Q: The target is an archaeal transcription regulator AsnC/Lrp ligand binding domain-containing protein.

Target sequence: MRRGLDVFVGVVSDEKAPTAEVAARIMQVKGVERVYELTGNFDIMVQASSDSASALNGVIENIRACEGVVSSTTYLVLEAHENR

Starting nanobody: QVQLQESGGGLVQAGSSLRLACAATGSIERFAFMGWYRQAPGKQRGMVAIIFLLGRIEYADSVKGRFTISRDNAKNTVYLQMNSLKPEDTATYYCHAWPAILETRPGDPLDYWGQGTQVTVSS

In silico complex, binder last:
């Protein structure tokens, strides 16, 4: 089990920006592992991690600073349950 | 809005103990994690101890075995018991809290910090 922190970040993007371009910018952020374009209330879901709680803020700040990000909602993973 | 208030700092001799407390007040009653950071003059602020919502604890290597973090959820208070204090533990100690769910716009704060409490350990 990893000692780091995992987060999911839901992003609402600017309607005037192509969602794929916003997603591509987010992919460049250190700590981002996967980016999904979604149907529904979020335009983008980001899967990210950091080595420590102190580094986590940096990852999230860099995601929300990307051009085209209007707002974000962050969910810290408390526990993961996996199939074999 | 959340406010963090530290207490318990002071001047002590090497080998002594201190107990820091951080009380959280305001509208947020659950934190994904809370903890303690410290900063000595001319140094960067560094992690000391963190307690997560479900009870996982992390310590800086330099304090393992000497410091113990704990939480009293009824009081929204986190404690740092500091035993066997050394001069190198001298620093301003800051309380830190990260909300359990954080909805933000660019420019909104992600986390909360206290004003700091001074711990000075003389040889």
């Amino acid at each position: 089990m990893r000692r780091g922190l995992d987060v999911f970040v839901g992003v609402v993007s600017d309607e005037k920006a192509p969602t794929a371009e916003v997603a591509a910018r987010i992919m460049q952020v250190k700590g981002v592992e996967r980016v999904y374009e979604l149907t529904g209330n979020f335009d983008i879901m980001v899967q990210a991690s950091s080595d420590s709680a102190s580094a986590l803020n940096g990852v999230i700040e860099n995601i929300r600073a990307c051009e085209g990000v209007v707002s974000s909602t962050t969910y810290l993973v408390l526990e993961a349950h996996e199939n074999r | 809005q959340v406010q963090l208030q530290e207490s318990g700092g002071g001047l002590v001799q090497a080998g002594s103990s201190l107990r820091l407390a951080c009380a959280a007040t305001g509208s947020i009653e659950r934190f994904a994690f809370m903890g303690w950071y410290r900063q000595a003059p001319g140094k960067q602020r560094g992690m000391v101890a963190i307690i997560f919502l479900l009870g996982r604890i992390e310590y800086a290597d330099s304090v393992k075995g000497r410091f113990t973090i704990s939480r009293d959820n009824a009081k929204n208070t986190v404690y740092l018991q500091m035993n066997s204090l050394k001069p190198e533990d001298t620093a301003t100690y800051y309380c830190h809290a990260w909300p359990a769910i954080l909805e933000t716009r660019p420019g909104d704060p992600l986390d909360y910090w206290g004003q700091g409490t001074q711990v000075t350990v003389s040889s």

A: Every structure and outcome here is computed, and none is measured in a lab.

Q: The first trial is P106R, in the binder's CDR3, where the proline only grazes target R64, V69 and V70. What happens?

A: Predicted affinity is about the same, so the starting design remains the reference, the design each trial builds on and is compared with. The arginine hydrogen-bonds to the backbone of target R64 and C66 and rests against A65, but these contacts bring no clear gain.

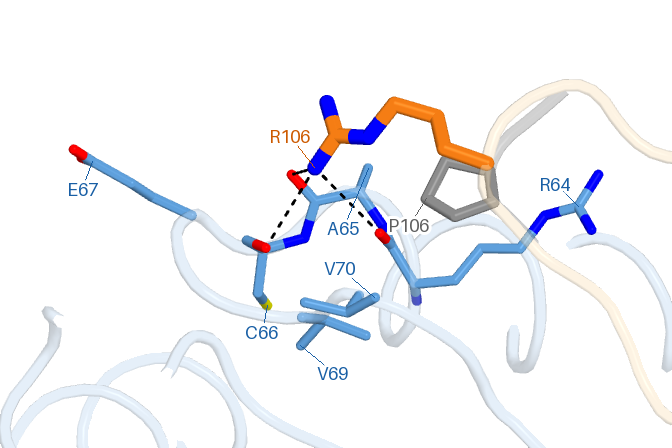
P106R near target R64, A65, C66, V69 and V70, with the old side chain gray, the new one orange and target residues blue. Dashes in these pictures mark polar contacts in a single prediction; the discussion ignores those that don't recur across predictions.

Q: Next door, binder R105 hydrogen-bonds through its backbone to target R64. What does R105Y do?

A: It comes out level in the prediction, and the reference stays. The tyrosine lies against target S71 and the bond to R64 is gone, perhaps an even trade.

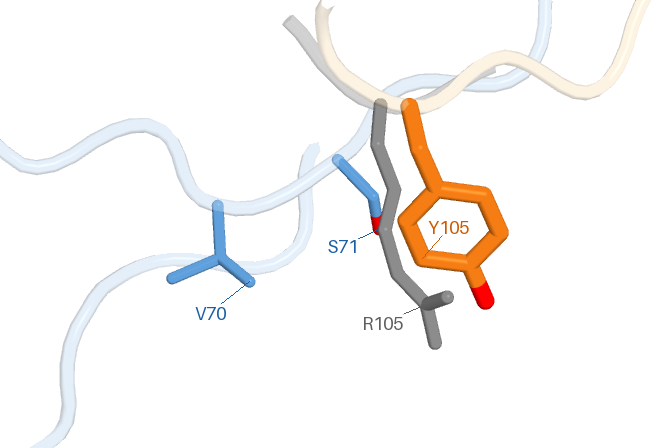
R105Y beside target V70 and S71.

Q: What about L102S/E103R/P106Y? Binder L102 pairs backbone to backbone with target T74, E103 brushes target S72 and T73, and P106 has its light contacts.

A: The combination is predicted to weaken binding and is dropped. The nanobody cannot be placed reliably, so there are no new contacts to read, and no single substitution can be blamed.

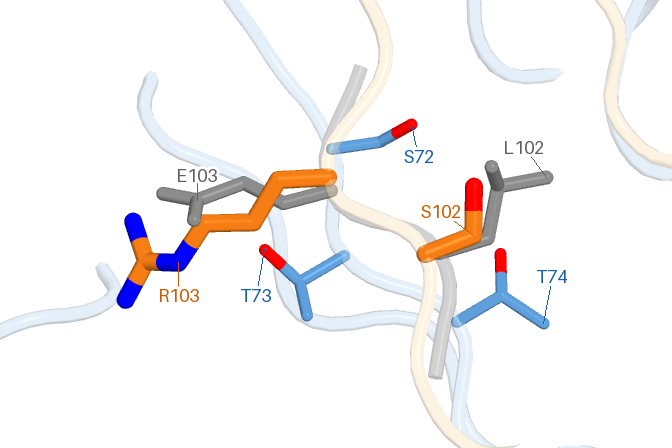
L102S/E103R along target S72, T73 and T74.

Q: Binder A100, also in CDR3, hardly reaches target T74. How does A100P fare?

A: Predicted affinity increases, and this becomes the reference. The proline makes just as little contact with T74, and binder L53 loses its hold on target L78, so contacts don't explain the gain. Proline restricts the backbone and may steady the loop in a useful shape.

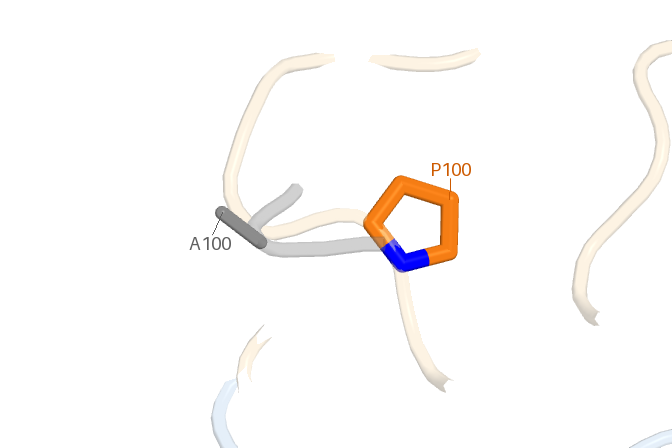
A100P, with the old binder laid onto the new pose.

Q: Binder L110 sits against a target helix, at N57, I60, E61 and R64. What comes of L110I?

A: It is predicted to strengthen binding and joins P100 in the reference. Isoleucine touches the same residues. It is similarly hydrophobic but branches closer to the backbone, which may fit this helix surface better.

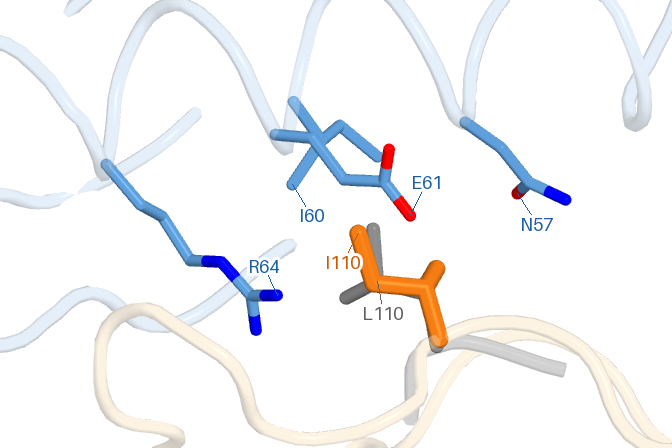
L110I against target N57, I60, E61 and R64.

Q: In CDR2, binder F52 now leans on target L78. What is the effect of F52Y?

A: Predicted affinity decreases sharply, so phenylalanine stays. The tyrosine meets target L5 instead. Binder F33, L53 and L54 gain contacts, but binder W98 loses target A53 and L76, and binder P99 loses target T74. The added hydroxyl may suit this leucine-rich patch poorly and unsettle CDR3.

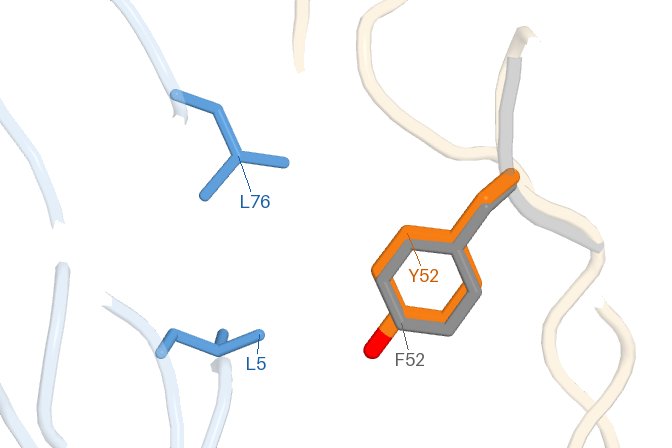
F52Y near target L5 and L76, with the old binder laid onto the new pose.

Q: Binder A32, in CDR1, touches target L76. What about A32L?

A: It comes out far behind in the prediction and is discarded. No dependable binding position emerges. A plausible reading is that the space beside target L76 fits a methyl group but not a leucine.

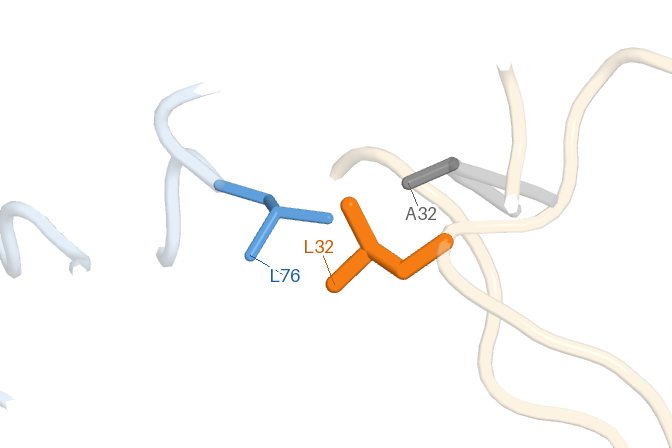
A32L next to target L76.

Q: And A32G/F52L/I110L? The old residues contact target L76, L78 and the helix, respectively.

A: Together they are predicted to impair binding, and the reference holds. The nanobody shifts: G32 scarcely reaches target L76, L52 moves to target L5, and L110 keeps the helix contacts. Reversing the earlier gain at 110 may contribute, but the effects cannot be separated.

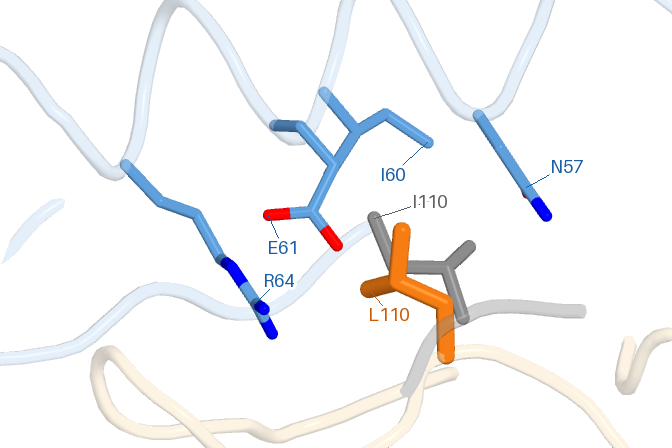
I110L against target N57, I60, E61 and R64.

Q: Back at binder R105, with its backbone bond to target R64, what does R105M give?

A: Predicted affinity decreases, so the reference keeps arginine. The backbone bond survives, and local contacts don't explain the loss. Farther away, binder F52 trades target L78 for L5, binder F33 and L53 gain contacts, and W98 and P99 lose some, suggesting a different seating.

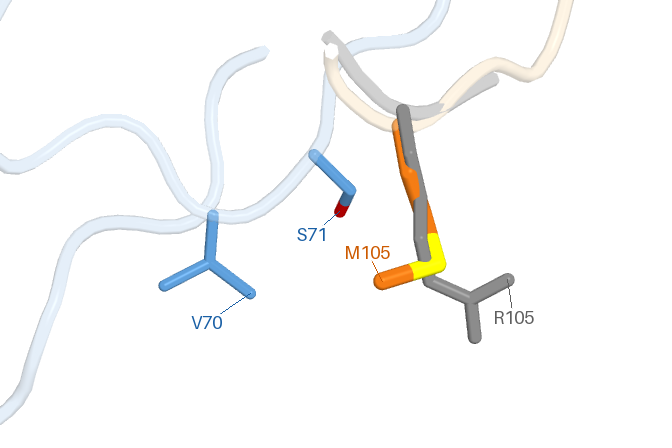
R105M beside target V70 and S71.

Q: Binder D108 also uses its backbone to bond to target R64. How does D108I do?

A: It is predicted to weaken binding greatly and is not kept. The modelled complex is too uncertain to interpret. Aspartate may support the loop's turn or complement the nearby arginine's charge in ways isoleucine cannot.

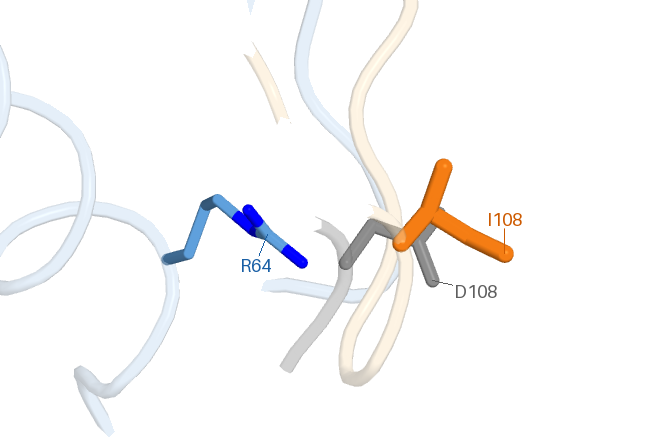
D108I near target R64.

Q: Binder D111 hydrogen-bonds to target N57. What happens with D111Q?

A: Predicted affinity decreases steeply, and aspartate stays. The variant has no trustworthy pose. Glutamine can form hydrogen bonds too, but it is longer and uncharged, and either difference could matter.

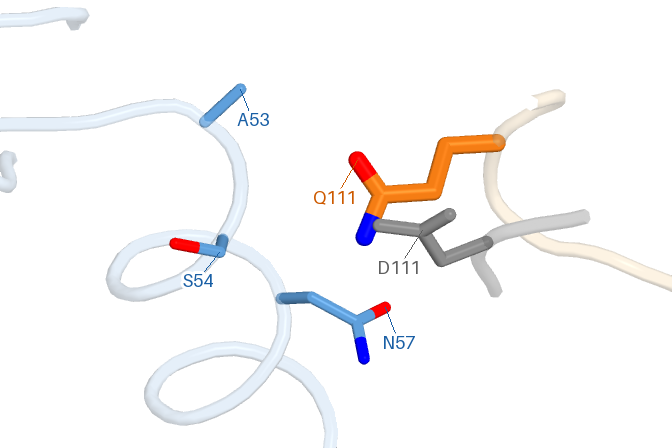
D111Q near target A53, S54 and N57.

Q: What of L54N/I101A/R105M? Binder L54 has no stable contact, I101 skims target T73 and T74, and R105 has its backbone bond to target R64.

A: This set comes out ahead in the prediction and becomes the reference. N54 rests on target L78 and A101 on target Y75, while M105 only brushes target R64, V70 and S71. Binder W98 now packs against target N57 and I60, giving up its hydrogen bond to N57 and its contact with L76. Since R105M alone falls behind, the gain probably comes from one or both of the others, or from the combination.

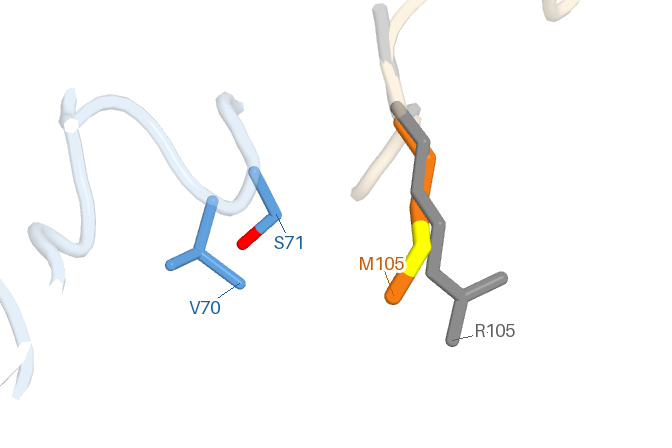
R105M, one substitution of the set, beside target V70 and S71.

Q: In this reference, binder P106 lies against target R64. What does P106R do here?

A: It is predicted to improve binding and is carried forward. The arginine settles against target A65, and binder W98 regains target L76. In CDR2, binder R56 gains a salt bridge to target E79 and a hydrogen bond to the backbone of L78. The same substitution is neutral in the starting design, so its value seems to depend on the surrounding sequence.

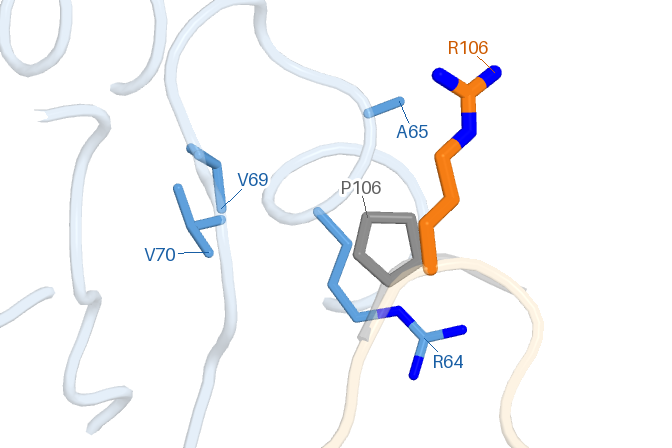
P106R near target R64, A65, V69 and V70.

Q: Binder I110 still covers target N57, I60, E61 and R64. How does I110R turn out?

A: It lands far behind in the prediction, so isoleucine stays. No reliable pose is found. Although target E61 offers an opposite charge, arginine probably sacrifices compact packing on I60 and may be repelled by R64.

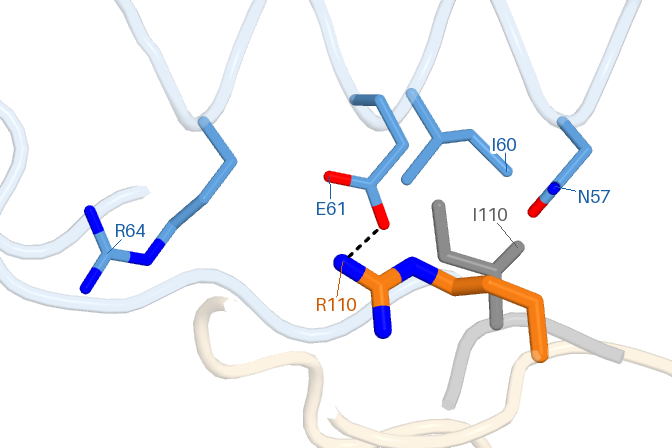
I110R against target N57, I60, E61 and R64.

Q: And D111S, at the binder aspartate that bonds to target N57?

A: It is predicted to impair binding severely and is dropped. Serine keeps the bond to N57, and binder H96 even gains contact with target A53, so contacts don't account for the result. With glutamine also faring badly, aspartate's charge or exact geometry may be what counts.

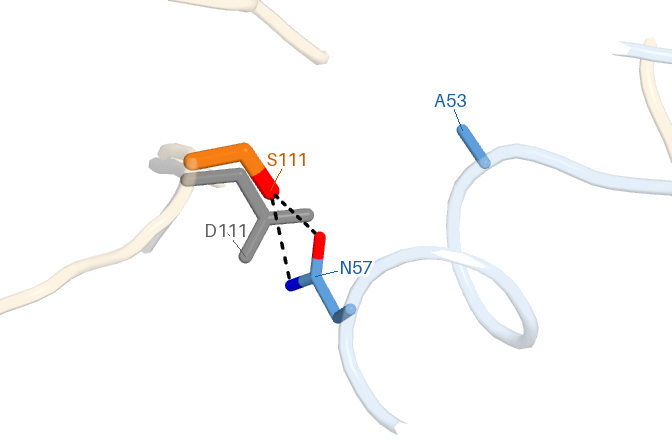
D111S near target A53 and N57.

Q: What about A32I/R56A/T104S? Binder A32 touches target L76, R56 bonds to target L78 and E79, and T104 hydrogen-bonds to target R64 and the backbone of S72.

A: There is a large decrease in predicted affinity, and the reference is unchanged. The nanobody's placement is uncertain. Crowding at 32 would echo A32L, but removing the salt bridge or threonine's methyl group could also contribute.

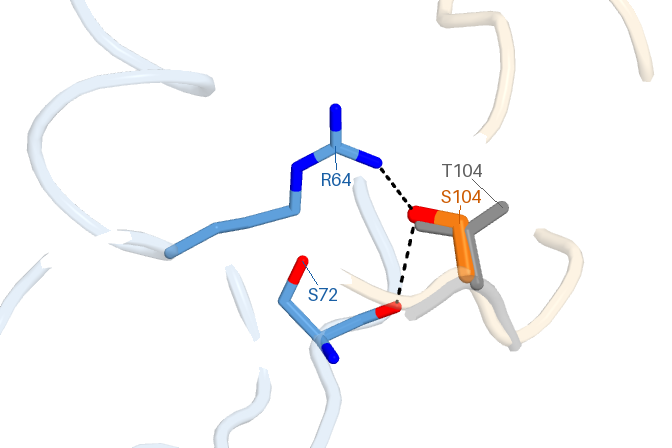
T104S near target R64 and S72.

Q: Binder N54 rests on target L78. What does N54A do?

A: It is predicted to weaken binding markedly, so asparagine stays. There is no dependable pose to inspect. Alanine may be too short to support this contact, though the earlier leucine shows that asparagine is not the only residue tolerated.

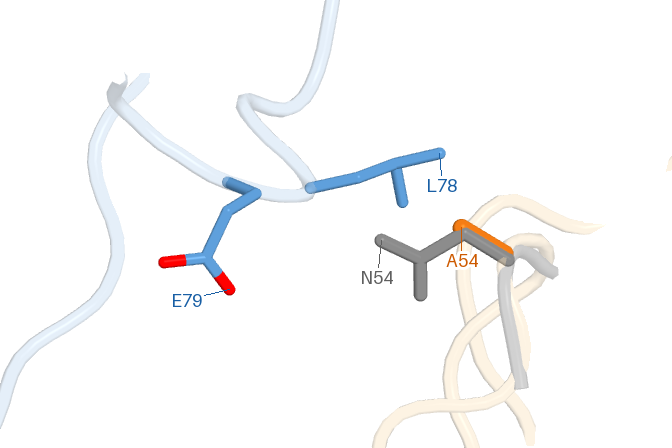
N54A near target L78 and E79, with the variant laid onto the earlier design's pose.

Q: Binder M105 now makes the backbone bond to target R64. What follows from reverting it with M105R?

A: Predicted affinity hardly moves, and the reference keeps methionine. Arginine makes the same backbone bond. Its earlier advantage over methionine apparently depends on the rest of the design.

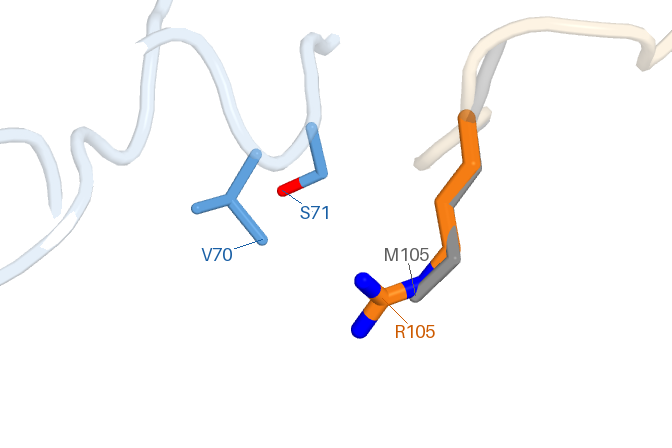
M105R beside target V70 and S71.

Q: Binder L53 contacts target L78. How does L53V compare?

A: The two are about even in the prediction, so leucine stays. Valine still reaches L78, although binder A32 loses contact with target L76. A smaller hydrophobic side chain seems sufficient here.

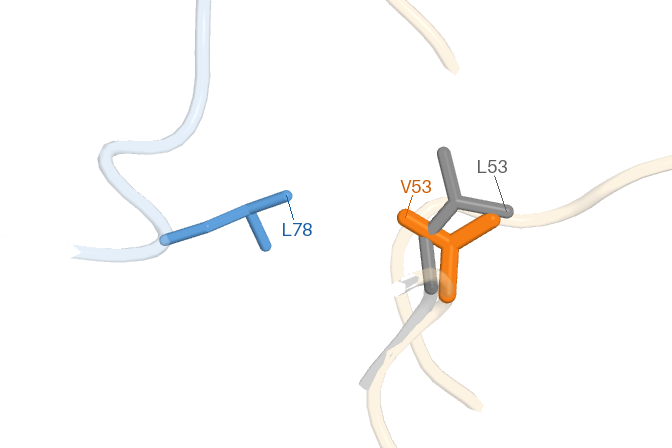
L53V next to target L78.

Q: Which design is best overall?

A: The one carrying L54N/A100P/I101A/R105M/P106R/L110I. It comes out far ahead of the start in the prediction, with moderate confidence in its modelled interface.

Its sequence: QVQLQESGGGLVQAGSSLRLACAATGSIERFAFMGWYRQAPGKQRGMVAIIFLNGRIEYADSVKGRFTISRDNAKNTVYLQMNSLKPEDTATYYCHAWPPALETMRGDPIDYWGQGTQVTVSS

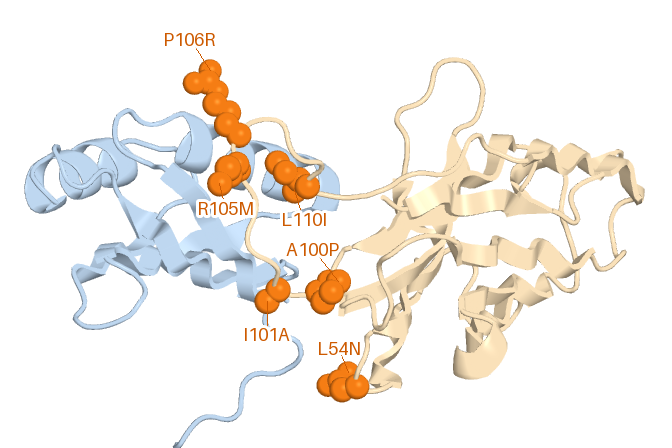
The whole final complex, with the target pale blue, the binder pale orange and side chains that differ from the start as orange spheres.

Q: What does this target want from a binder?

A: The predictions favor covering target L5, L76 and L78 with a mostly hydrophobic CDR1 and CDR2 surface: a small alanine at 32, phenylalanines at 33 and 52, and leucine or valine at 53. Alongside them, binder N54 touches target L78 and binder R56 pairs with target E79.

In CDR3, they favor isoleucine at 110 against the target helix, aspartates at 108 and 111 facing target R64 and N57, proline at 100 and, in the later sequence, arginine at 106. Binder W98 covers target L56, I60 and L76, and binder T104 bonds to the target strand at S72, though neither is tested alone. Position 105 is more forgiving, depending on context.

The predictions disfavor bulk at binder position 32, tyrosine at 52, alanine at 54, isoleucine at 108, arginine at 110, and glutamine or serine at 111, even when the hydrogen bond there survives.